# Substitutions in a nanobody against a Cereibacter DUF2190 family protein

The nanobody covers a patch of strands and neighbouring loops on a DUF2190 family protein from Cereibacter. This surface offers a cluster of acidic side chains, an exposed stretch of strand backbone bearing a tyrosine, and a loop with an isoleucine.

Target sequence: MAETFRNARLAPLPSIGTAGFGTVYTCPAGKTAVILSAQVANVEAAQVGVSLRWTDASVGGAVTYLTDEVQVPAAAALNPLAGKLVLEAGDTLEAGQEGSPLAALNLSVSVLELDNA

Starting nanobody: DVQLVESGGGLVQPGGSLRLSCAYSGSLSNFRQLDWYRQAPGKERELVAGIRRSKNRPADSTNYADSVKGRFTISRDSAKNTVYLQMNSLKPEDTAVYYCNALVLVGLRGNYYWGQGTQVTVSS

Structure prediction before any mutation:
Amino acid sequence: MAETFRNARLAPLPSIGTAGFGTVYTCPAGKTAVILSAQVANVEAAQVGVSLRWTDASVGGAVTYLTDEVQVPAAAALNPLAGKLVLEAGDTLEAGQEGSPLAALNLSVSVLELDNA
Amino acid sequence: DVQLVESGGGLVQPGGSLRLSCAYSGSLSNFRQLDWYRQAPGKERELVAGIRRSKNRPADSTNYADSVKGRFTISRDSAKNTVYLQMNSLKPEDTAVYYCNALVLVGLRGNYYWGQGTQVTVSS
Repeated sequence: MAETFRNARLAPLPSIGTAGFGTVYTCPAGKTAVILSAQVANVEAAQVGVSLRWTDASVGGAVTYLTDEVQVPAAAALNPLAGKLVLEAGDTLEAGQEGSPLAALNLSVSVLELDNA
Repeated sequence: DVQLVESGGGLVQPGGSLRLSCAYSGSLSNFRQLDWYRQAPGKERELVAGIRRSKNRPADSTNYADSVKGRFTISRDSAKNTVYLQMNSLKPEDTAVYYCNALVLVGLRGNYYWGQGTQVTVSS
């Protein structure tokens, strides 16, 4: 089983209310992905909410929220994952910001990809 | 008792107006997002307009497809459990079946619900 470390970024996060969720990472066909870390940074002077979710491709795109409008303080950062997140082939990690100012949040993600047997 | 019911479709001349209603059951009253989609014959379903609620701010956020901006307005009346799509300056290319779609979170799980659709026909 081959192992590959990847990173992914979405900077700035889209405003969900006007642009919908942005896709941060899609687990490739034939692989399993482990999200090792995620960090959301607020580069603006006002508090802004972050929503982070993943989709399960095997169950018709059902979504599970990791955060739902969690407030990120001005000039602060947070890690929205309590631990590691496993994504199977076709699953996506999605994110966006809630509220103003726009273009306030940057997301960085570290991923380990494993080839399926 | 989970229902979304669209109404208000019909036949209208180009330049005319219609108001679509999406009535939702009380169990959907806490929806996070409610969207209008449309599907013309032989085409894929496309997003028309959406309304998104905030847990932390009083005002809803709205979005529109470029093809309808300035002509369509989405709005919410929580007292009537209804979301409206006001469609002005209608064109033949707006002819489609219009569907409403609601996202409701139970805990951190998101569930999508679809209505059965209402036909809008714009022809001279």

Numbering runs sequentially along each chain and follows no antibody scheme. All structures and outcomes here are computed predictions, not measurements, and real binding may differ. Each variant is made from the running best, initially the starting nanobody.

## 1. N56Y

N56Y, in CDR2, leaves predicted affinity about level. Binder Asn56 hydrogen-bonds to the side chain and backbone of target Glu69, whereas tyrosine rests against target Glu69 and Gln71. Binder Lys55 also gains packing against target Asp68, so added packing may offset the lost bonds. The running best is unchanged.

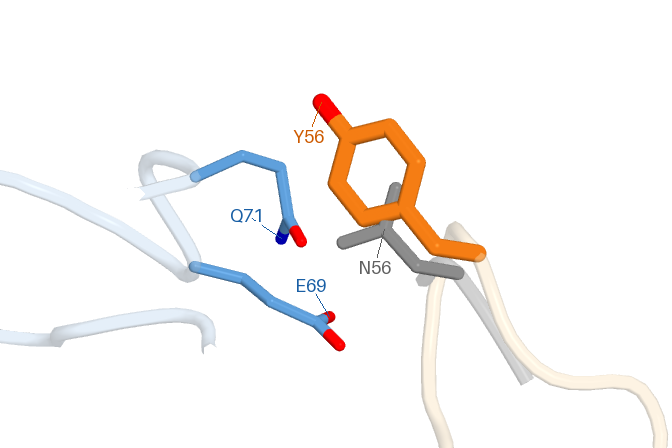
N56Y, with the old side chain in gray, the new one in orange, and target Glu69 and Gln71 in blue. In every panel, a dashed line is a polar contact in that particular model; the discussion ignores those that don't recur across predictions.

## 2. K55H

With K55H in CDR2, the nanobody is predicted to bind worse. Binder Lys55 forms a salt bridge with target Asp68, and its backbone hydrogen-bonds to target Glu69. The variant cannot be placed reliably, but histidine, shorter and mostly neutral, probably fails to keep the bridge. Lys55 stays.

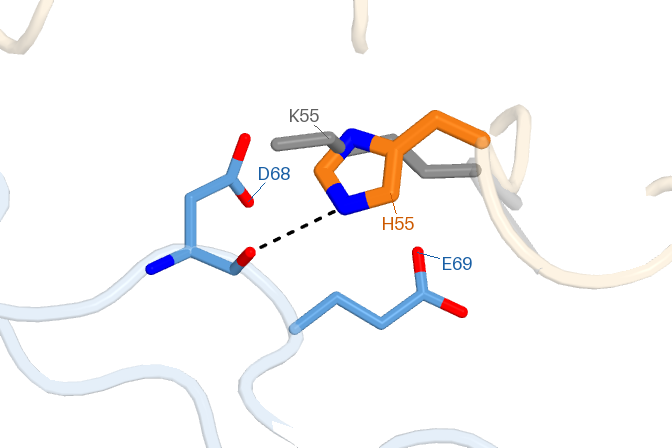
K55H beside target Asp68 and Glu69.

## 3. R32G

The CDR1 substitution R32G brings a large predicted loss. Binder Arg32 forms salt bridges with target Asp68, Glu69 and Glu98. Glycine has no side chain to offer this acidic cluster and may also loosen the loop, although the variant's position on the target is uncertain. It is set aside.

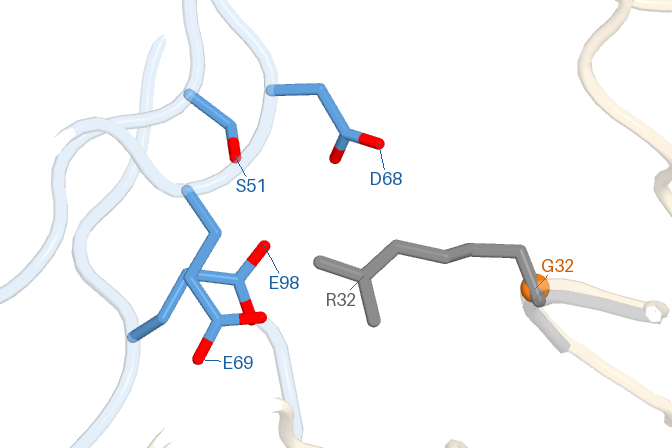
R32G overlaid on the earlier design's pose, with target Ser51, Asp68, Glu69 and Glu98.

## 4. R32S

Predicted affinity falls sharply with R32S. Serine can hydrogen-bond, but it has neither the reach nor the charge of binder Arg32, and again no dependable binding geometry emerges. Since serine and glycine both fare badly, the missing salt bridges are a likelier cause than glycine's flexibility. Arg32 stays.

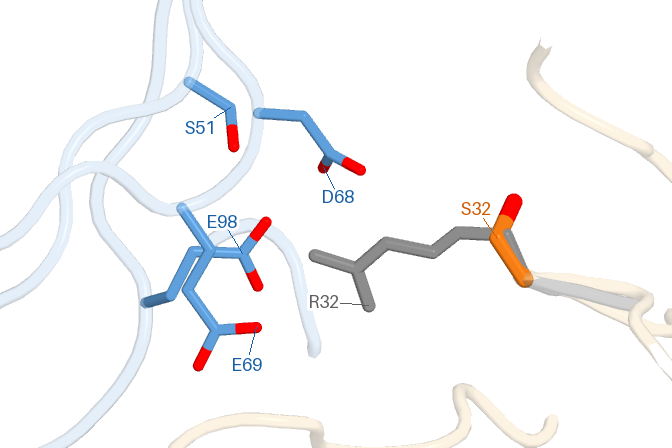
R32S overlaid on the earlier design's pose, with target Ser51, Asp68, Glu69 and Glu98.

## 5. R52D+K55W

The CDR2 pair R52D+K55W is far inferior by the score. In the running best, binder Arg52 lies against target Ile16 and pairs with target Glu98, while binder Lys55 pairs with target Asp68. The new contacts are uncertain. Removing positive charges and adding a negative one plausibly suits this acidic surface poorly, but the effects cannot be separated. Neither substitution is kept.

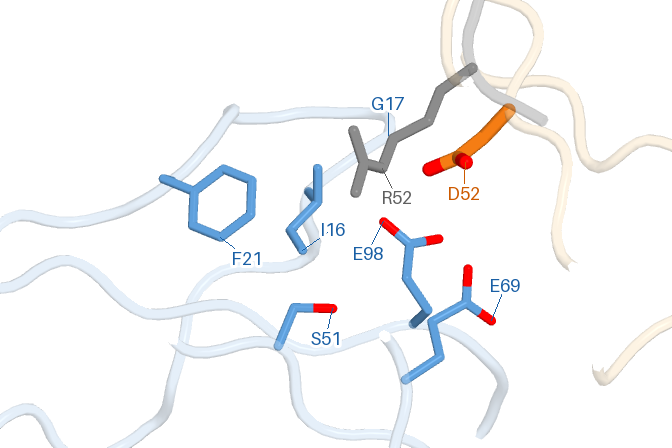
R52D with target Ile16, Gly17, Phe21, Ser51, Glu69 and Glu98.

## 6. R32P+L108K

R32P+L108K, spanning CDR1 and CDR3, is predicted to bind much more weakly. Proline removes the charge of binder Arg32 and constrains the backbone. Binder Leu108 sits against target Tyr65 and shares a backbone hydrogen bond with it, but neither replacement can be located with confidence. Losing Arg32 could explain the result alone, so this discarded variant says little about lysine at 108.

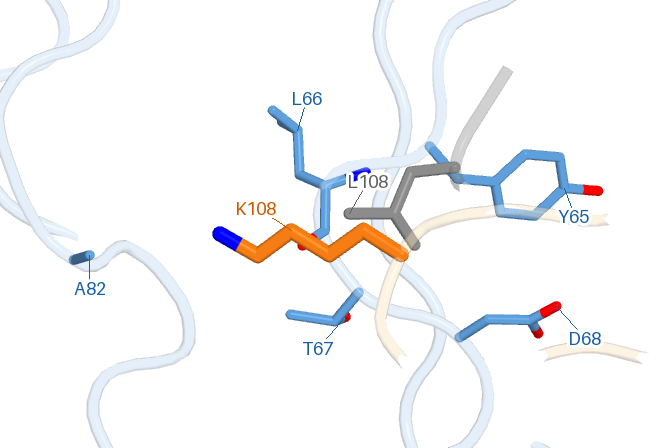
L108K with target Tyr65, Leu66, Thr67, Asp68 and Ala82.

## 7. S54R

S54R in CDR2 gives a predicted loss. Binder Ser54 hydrogen-bonds to target Glu69, while the arginine variant has no trustworthy placement. A positive charge might seem suited to this patch, but arginine may be too bulky where a small hydroxyl fits. Ser54 stays.

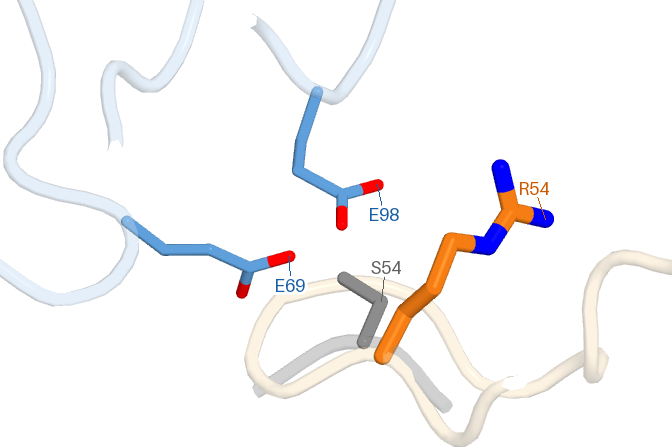
S54R near target Glu69 and Glu98.

## 8. K55R+L105I

K55R+L105I makes no appreciable difference to predicted affinity. Binder Arg55 preserves the salt bridge to target Asp68 and the backbone hydrogen bond to target Glu69, consistent with a need for a long, positive side chain. In CDR3, binder Leu105 touches target Tyr65 and Asp68, but isoleucine reaches only Tyr65. Binder Leu108 also loses its packing against that tyrosine. The pair is not carried forward.

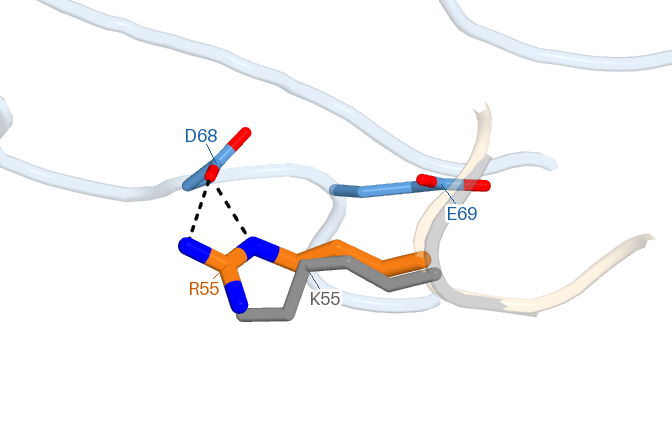
K55R beside target Asp68 and Glu69.

## 9. S54D+R57V

A large predicted loss follows S54D+R57V in CDR2. Aspartate puts a negative charge where binder Ser54 hydrogen-bonds to target Glu69, and valine replaces binder Arg57, which only grazes target Gly99. Repulsion between acids is a reasonable guess, but the modelled complex is unreliable and neither substitution is tested alone. Both are dropped.

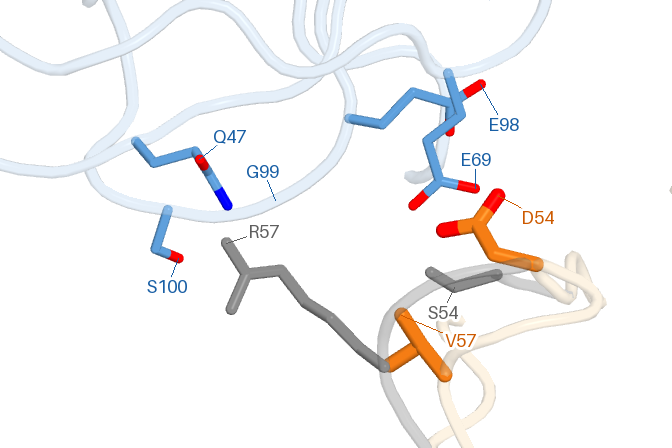
S54D+R57V overlaid on the earlier design's pose, with target Gln47, Glu69, Glu98, Gly99 and Ser100.

## 10. L105F

The CDR3 variant L105F is inferior by the score. Binder Leu105 fits against target Tyr65 and Asp68, and where phenylalanine would sit is unresolved. Its rigid ring may be too large for the space. The starting nanobody remains the running best.

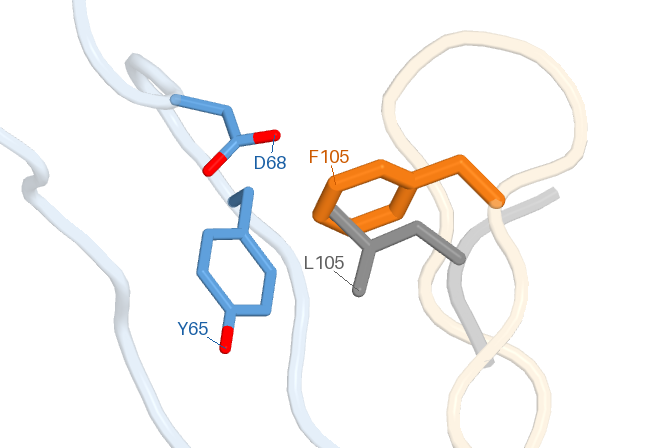
L105F beside target Tyr65 and Asp68.

## 11. R57L+R109E

Predicted affinity rises with R57L+R109E. In CDR3, binder Arg109 only brushes target Ala62 and Val63, whereas glutamate lies against target Thr64 and hydrogen-bonds to it. In CDR2, binder Leu57 skims target Gly99 as arginine does, and neighbouring Asn56 gains a hydrogen bond from its backbone to target Glu69.

A carboxylate is a good partner for a threonine hydroxyl, but either substitution could account for the gain. The variant becomes the running best.

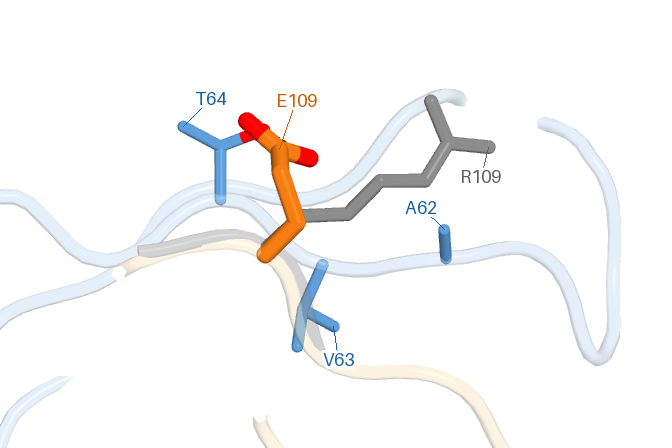
R109E with target Ala62, Val63 and Thr64.

## 12. L57A

L57A is predicted to bind more weakly. Binder Leu57 has only marginal contact with target Gly99, and alanine makes no persistent contact at all. The hydrogen bond from the backbone of binder Asn56 to target Glu69 disappears, suggesting that position 57 influences how CDR2 sits. Leu57 stays.

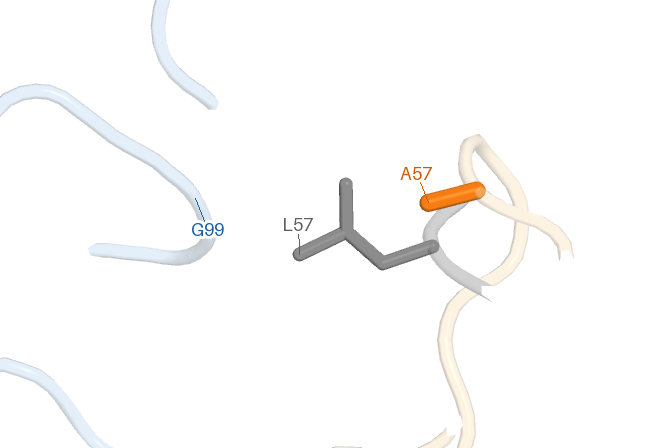
L57A near target Gly99.

## 13. N56H+L105Y

With N56H+L105Y, predicted affinity falls steeply. Histidine replaces binder Asn56, which is hydrogen-bonded to target Glu69, and tyrosine replaces binder Leu105, which leans on target Tyr65. The new arrangement is too uncertain to read. The result fits the earlier loss with an aromatic ring at 105, although histidine may contribute. Neither is retained.

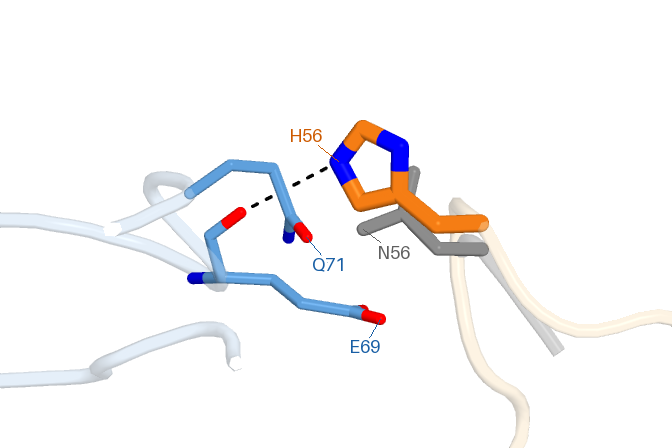
N56H beside target Glu69 and Gln71.

## 14. R52Y

R52Y in CDR2 is predicted to bind more tightly. Binder Arg52 contacts target Ile16 and Gly17 and forms a salt bridge with target Glu98. Tyrosine keeps the loop contacts, lies against Glu98 and hydrogen-bonds to target Glu69. Binder Leu57 now meets Glu98 too, while binder Arg32 loses its bridge to Glu69.

A ring for packing, tipped with a hydroxyl, appears to be worth more here than a positive charge. This variant becomes the running best.

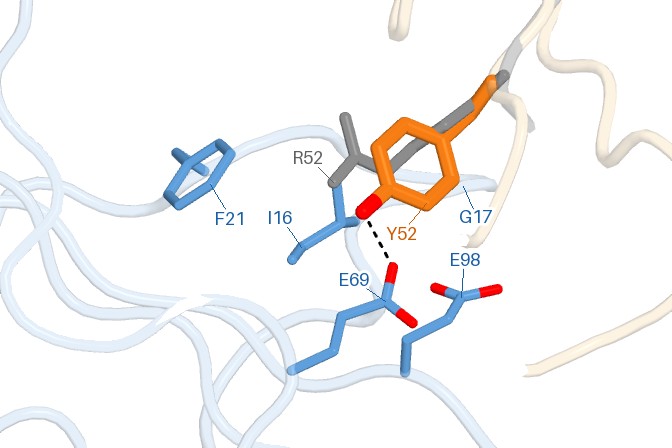
R52Y with target Ile16, Gly17, Phe21, Glu69 and Glu98.

## 15. R32K+Y112L

R32K+Y112L is predicted to bind far worse. Binder Arg32 bridges to target Asp68, and lysine reaches both Asp68 and Glu69. In CDR3, the hydrogen bond from binder Tyr112 to target Arg53 is lost, leaving leucine in faint contact with target Gly60 and Gly61. Binder Gln33 bonds to Arg53 instead.

Binder Tyr52 trades its contacts with target Gly17 and Glu69 for target Phe21 and Tyr65, and binder Lys55 loses its salt bridge to target Asp68. This wider rearrangement may explain the loss, though it cannot be assigned to either substitution. Both are dropped.

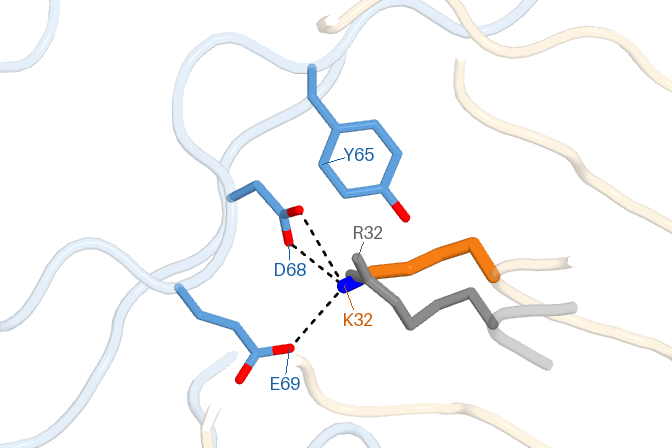
R32K with target Tyr65, Asp68 and Glu69.

## 16. L57S

Predicted affinity holds roughly steady with L57S. Serine gives up the packing of binder Leu57 against target Glu98, while binder Ser54 picks up contact with that glutamate, perhaps compensating. The contacts do not fully explain why serine is tolerated when alanine is not, and the backgrounds also differ at binder position 52. The running best keeps Leu57.

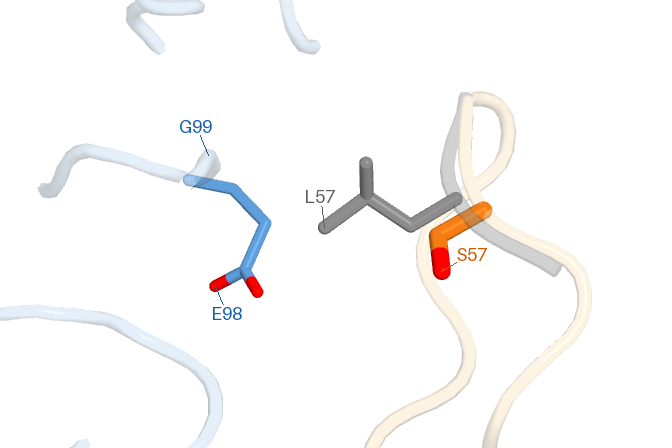
L57S near target Glu98 and Gly99.

## The resulting design

The overall best carries R52Y+R57L+R109E. It is far superior to the starting nanobody by the score, and its interface is predicted with confidence.

Final nanobody: DVQLVESGGGLVQPGGSLRLSCAYSGSLSNFRQLDWYRQAPGKERELVAGIYRSKNLPADSTNYADSVKGRFTISRDSAKNTVYLQMNSLKPEDTAVYYCNALVLVGLEGNYYWGQGTQVTVSS

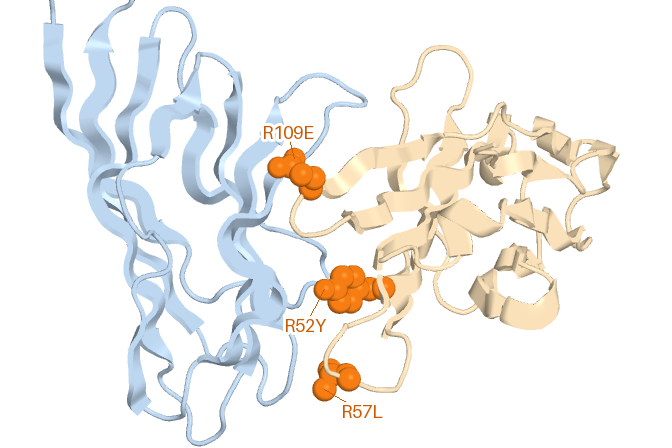
The final complex, with the target in pale blue, the binder in pale orange and the side chains of R52Y+R57L+R109E as orange spheres.

## What this target wants from a binder

At the target's acidic cluster of Asp68, Glu69 and Glu98, the predictions favor a mix of positive charge and neutral hydrogen bonding. Binder Arg32 and Lys55 supply the charge, and arginine appears acceptable at 55. Small, polar Ser54 and Asn56 bond to target Glu69, although tyrosine is tolerated at 56. At binder position 52, tyrosine is preferred to arginine, spanning the target's Ile16 loop and the acids.

Along the target strand from Val63 to Tyr65, the favored design uses backbone hydrogen bonds from binder Leu108 and Gly110 and aliphatic packing from Leu105 and Leu108. Binder Glu109 bonds to target Thr64, and binder Tyr112 to target Arg53. The gain from binder Glu109 and Leu57 is established in the predictions only as a pair, and serine can stand in at 57 when Tyr52 is present.

The predictions disfavor small neutral residues at binder position 32, histidine at 55, arginine at 54, aromatic rings at 105 and, at least alongside Arg52, alanine at 57. Aspartate at 52 or 54, lysine at 32 and leucine at 112 also call for caution, though each appears only in a paired substitution.